# Side-chain swaps in a minibinder against H/ACA ribonucleoprotein complex subunit 2

The target was H/ACA ribonucleoprotein complex subunit 2 from leotiomyceta fungi. Its site was largely helical, with a hydrophobic patch between an acidic pair and a loop tryptophan.

Target sequence: MADQSAAWPLADDALQQEILDLVQQCQHYRQLKKGANEATKTLNRGVSELIILAADTNPLSIVLHLPLLSEDKNVPYVYVKSKTALGRACGVSRAVIAASITSNEGSELAGPIRALRDKIERLAI

Starting 63-residue minibinder: NEEKKEYKRMLKKYKKQERKKERRYRRYSKKDSEKAKLRAKKIRALLPMVREVIKELEELIAQ

Predicted starting complex, target first:
Amino acid sequence: MADQSAAWPLADDALQQEILDLVQQCQHYRQLKKGANEATKTLNRGVSELIILAADTNPLSIVLHLPLLSEDKNVPYVYVKSKTALGRACGVSRAVIAASITSNEGSELAGPIRALRDKIERLAI
Amino acid sequence: NEEKKEYKRMLKKYKKQERKKERRYRRYSKKDSEKAKLRAKKIRALLPMVREVIKELEELIAQ
């Protein structure tokens, strides 16, 4: 049986709000791919900056290939608590279990994305 | 039948991932850097879930 402690690293409420705010901005700037299949493609193409997963995915094993692939590609990933909240941040009315923030060197979001990645990497320390 | 063939294909894929992550864990565990410690910790969090999926697939195939 899947253990919810496998949803690590899990953002606390403050960090989750920062992540969801950035996801919404990335959607506006077209730097966001929604869904497990699209996230997988961004990782394989080498254009993913950050993977966001929903910890309330049931069973959690549905998204297991994304942390595995992210680790292979050295791309940071983080869980948020609610797939419905992630869906709203992505600009859709349905739940979203996975999303990918994509690279754009010329984007105004490059700095904020880098800062959030650094925060997520420090969660494990 | 076709369901068991698919379960066997998935099982091979996840066992390959398990072996790969175990080798990486050993490699990162030998290093003293904070980056290597983080990598090892991420792998340690993933392995129990991978092993659970493997066990479930083995049970499905055995039925």

Two binder helices lay against the target's patch (Leu64, Pro67, Leu68), acidic pair (Glu71, Asp72) and Trp8. All structures and binding effects came from computation rather than measurement.

## K13Y and R39K

Binder Lys13, in the first helix, had no steady target contact, while Arg39, in the second, hydrogen-bonded to target Asn74. The predicted verdict on K13Y with R39K was greatly improved binding, and both swaps were carried forward. Tyr13 rested against target His65, Lys39 kept the hydrogen bond, and binder Glu56 reached target Met1. The aromatic contact may have helped, but neither swap was tested alone.

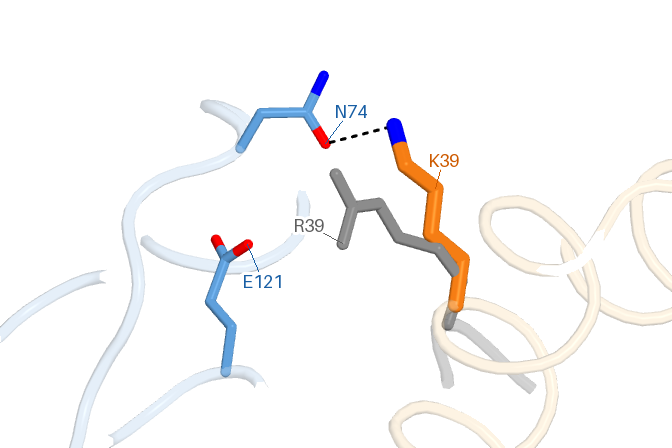
R39K beside target Asn74 and Glu121, with the old side chain gray, the new one orange and target residues blue. In every panel, a dashed line is a polar contact in that particular model; the description keeps to bonds found in a majority of the models.

## K21G and E56H

Binder Lys21, in the first helix, formed salt bridges with target Glu71 and Asp72 and hydrogen-bonded to the Leu68 backbone; binder Glu56 touched target Met1. The K21G/E56H mutant was expected to bind far more weakly than the best design so far. It could not be placed reliably. Losing the lysine's bonds and introducing helix-weakening glycine were plausible causes, although E56H may have contributed.

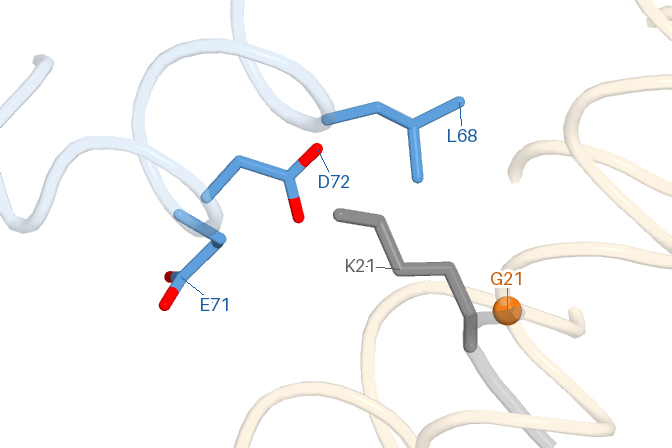
K21G with target Leu68, Glu71 and Asp72.

## I43E

Binder Ile43, in the second helix, lay against target Glu71. I43E sharply lowered predicted affinity. No dependable bound arrangement emerged, possibly because the new carboxylate repelled that glutamate.

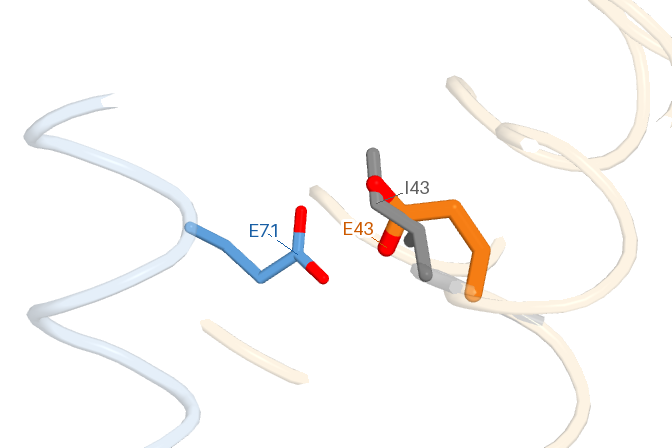
I43E with target Glu71.

## R24Y

Binder Arg24, in the first helix, formed salt bridges with target Glu71 and Asp72. With R24Y installed, the design was predicted to be an inferior binder. Tyr24 only grazed Asp72, and binder Lys21 and Ile43 lost their hold on Glu71, although Lys39 and Lys42 gained contact with it. The acidic pair apparently favored a positive charge here.

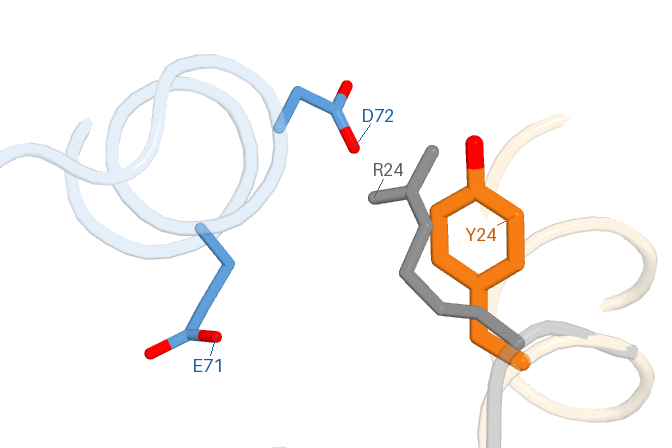
R24Y with target Glu71 and Asp72.

## K39N and L46W

In the binder's second helix, Lys39 hydrogen-bonded to target Asn74, and Leu46 covered target Pro67 and Leu68. Given K39N and L46W, the model expected greatly diminished binding. The complex was too uncertain to interpret. Tryptophan may have overcrowded the patch, but its effect was inseparable from that of K39N.

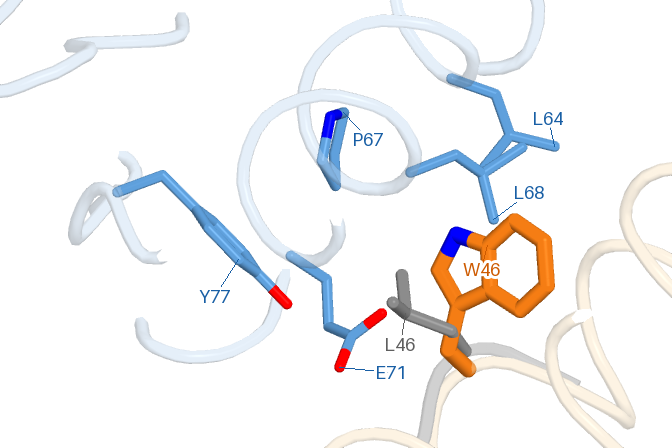
L46W laid onto the earlier design's pose, with target Leu64, Pro67, Leu68, Glu71 and Tyr77.

## V50F

Binder Val50, in the second helix, touched target Leu68. V50F was computed to be highly unfavorable for binding. The mutant found no convincing placement, suggesting that the ring was too bulky for this space.

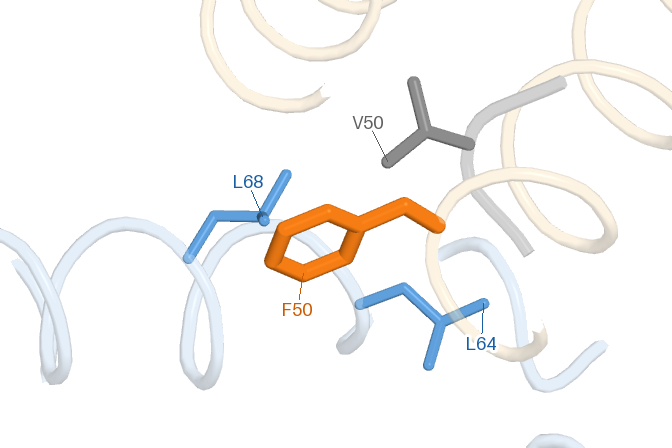
V50F with target Leu64 and Leu68.

## K21W and L38K

Binder Lys21 engaged target Leu68 and the acidic pair, while binder Leu38, in the second helix, touched target Ala124. The predicted verdict on K21W with L38K was reduced binding. Trp21 lay against the acidic pair without salt bridges, and Lys38 met target Ile125. Binder Arg24 lost its bridge to target Glu71, and binder Lys41 its hydrogen bond to target Ala124. Poorer charge pairing probably mattered, though either swap could have been responsible.

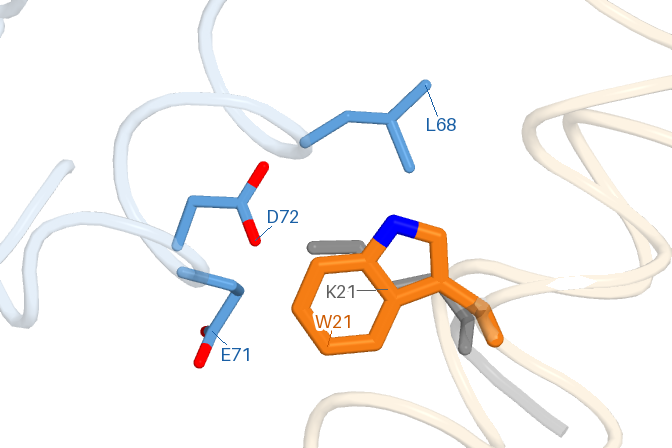
K21W with target Leu68, Glu71 and Asp72.

## A45H

Binder Ala45, in the second helix, contacted target Trp8. The A45H mutant was expected to bind more strongly than the best design so far, and the swap was kept. His45 still met Trp8, while binder Glu56 left target Met1. The imidazole may have offered the tryptophan a broader surface than a methyl group could.

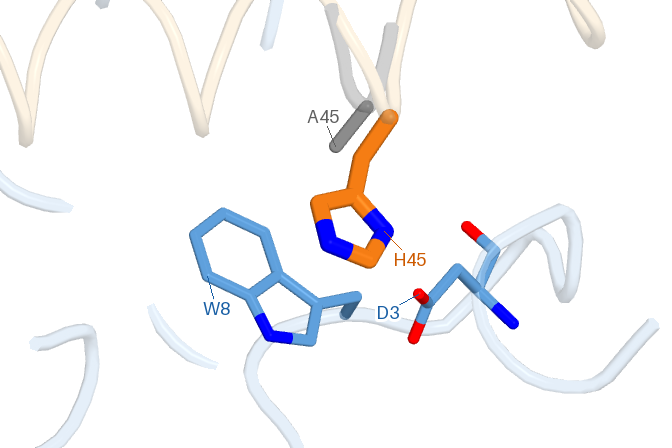
A45H with target Asp3 and Trp8.

## L38R

Binder Leu38 sat against target Ala124. L38R left predicted affinity about unchanged and was not retained. Arg38 touched target Ala124 and Ile125, while binder Lys41 traded its hydrogen bond to the Ala124 backbone for contact with Ile125. These gains and losses may have cancelled.

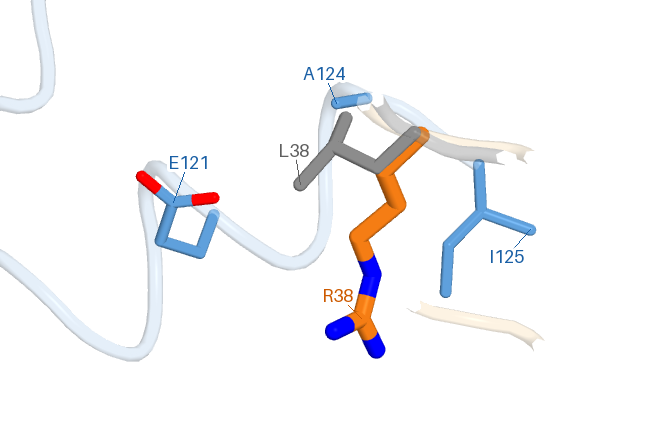
L38R with target Glu121, Ala124 and Ile125.

## L38F

The same binder leucine, beside target Ala124, next became phenylalanine. With L38F installed, the design was modelled as a poorer binder. Phe38 kept that contact and added target Glu121, so the contacts did not explain the decline.

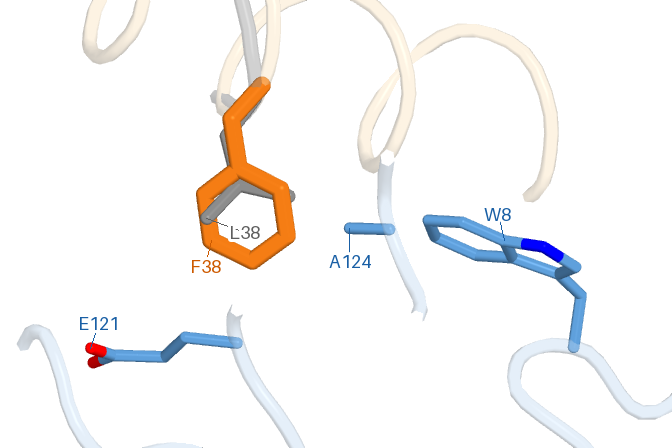
L38F with target Trp8, Glu121 and Ala124.

## Q17W and K42H

Binder Gln17, in the first helix, touched target Leu68, and Lys42, in the second, touched target Trp8. Given Q17W and K42H, the model expected much weaker binding. No trustworthy complex was obtained. Crowding by tryptophan near Leu68 was one possible cause, but the histidine could not be excluded.

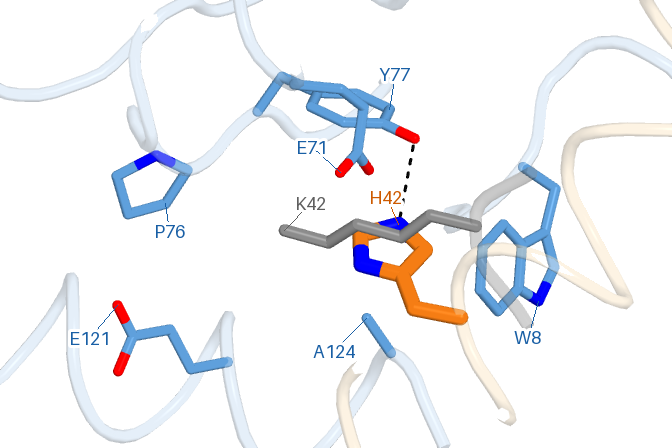
K42H with target residues including Trp8, Glu71 and Tyr77.

## Y14L

Binder Tyr14, in the first helix, spanned target Leu64 and Leu68. Y14L was predicted to be unfavorable for binding. Leu14 scarcely reached either, although binder Val50 and Val53 gained contacts with target Leu64 and Ser61, respectively. Covering the patch probably depended on the ring's reach.

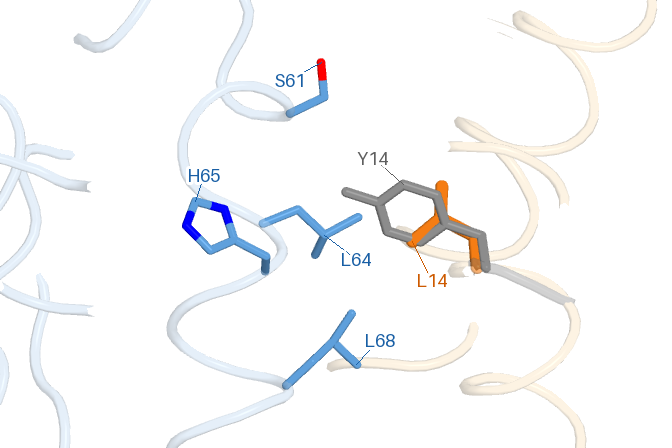
Y14L with target Ser61, Leu64, His65 and Leu68.

## V50A

Binder Val50 rested on target Leu68. The computed verdict on V50A was reduced binding. Ala50 lost that contact and merely brushed target Leu64; new contacts from binder Gln17 and Leu46 to the acidic pair apparently did not compensate. Together with V50F, this suggested a space sized for valine.

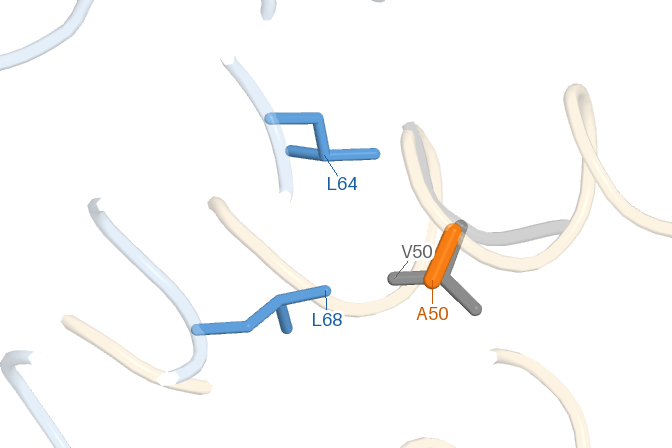
V50A with target Leu64 and Leu68.

## M49V

Binder Met49, in the second helix, reached target Ala6, Leu60 and Leu64. For the M49V mutant, expected binding was weaker than that of the best design so far. Val49 kept Ala6 and Leu64, which binder Val53 now also touched, but lost Leu60. The branched side chain was probably too short.

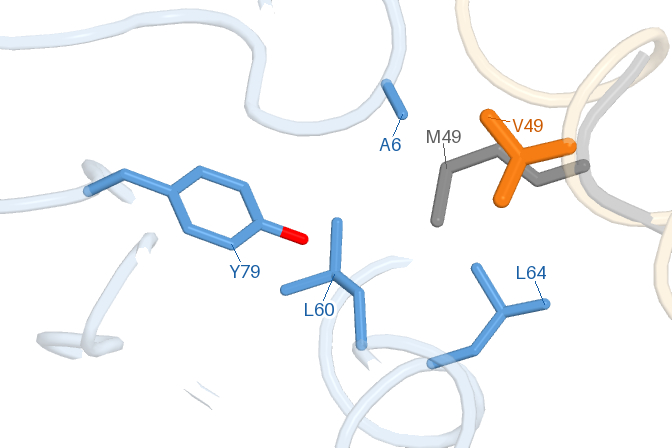
M49V with target Ala6, Leu60, Leu64 and Tyr79.

## K42N and H45W

Binder Lys42 and His45 both lay against target Trp8. Together, K42N and H45W lowered predicted affinity. Both new residues still met Trp8, Asn42 touched and hydrogen-bonded to target Tyr77, and binder Leu38 gained target Ile125. These contacts left the loss unexplained, and neither swap was isolated.

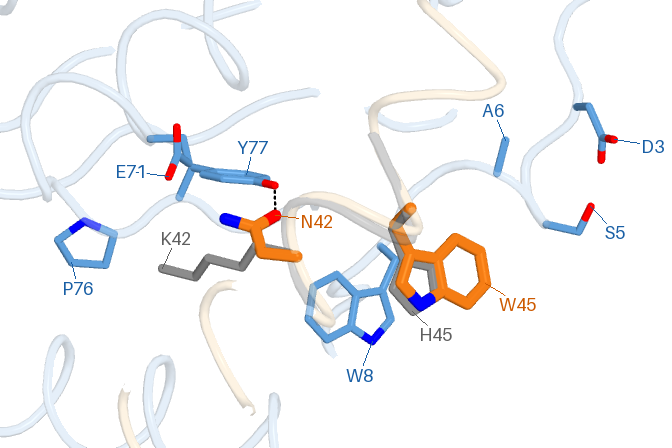
K42N and H45W with target residues including Trp8, Glu71 and Tyr77.

## K42I

Binder Lys42, whose partner was target Trp8, was then changed alone. K42I was predicted to be favorable for binding and was kept. Ile42 fitted against target Trp8, Glu71 and Tyr77, while binder Lys39 gained a salt bridge to Glu71 and a hydrogen bond to its backbone. A branched hydrophobic side chain probably suited these aromatic surroundings better than a charged one.

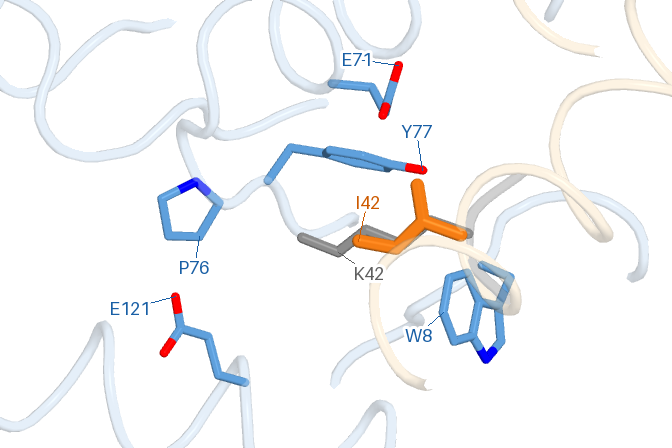
K42I with target Trp8, Glu71, Pro76, Tyr77 and Glu121.

## K13Y, R39K, K42I and A45H combined

The best design overall carried these four swaps and was predicted to bind far better than the start, through a confidently modelled interface.

Final sequence: NEEKKEYKRMLKYYKKQERKKERRYRRYSKKDSEKAKLKAKIIRHLLPMVREVIKELEELIAQ

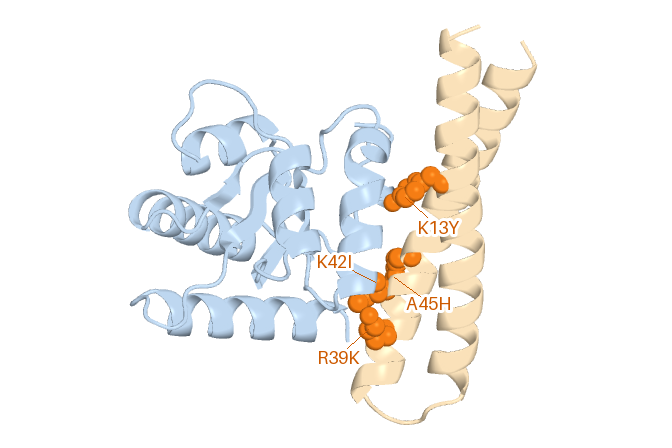
The final complex, with the target pale blue, the binder pale orange and side chains that differ from the start as orange spheres.

The predictions favored a binder that met the target's acidic pair with positive charges, supplied by Lys20, Lys21, Arg24 and Lys39. Over the hydrophobic patch they favored closely fitted binder side chains: aromatic Tyr14, aliphatic Leu46, long Met49 and compact Val50. Target Trp8 was best served by hydrophobic Ile42 and the modest ring of His45, with binder Lys41 alongside. Binder Tyr13, against target His65, was supported only jointly with Lys39, and position 38 accepted leucine or arginine.

The predictions argued against an acid at binder position 43, tyrosine at 24, phenylalanine at 38 or 50, and shorter side chains at 14, 49 or 50. Less certainly, because the evidence came from paired swaps, they also disfavored replacing Lys21 or placing tryptophan at 17, 45 or 46.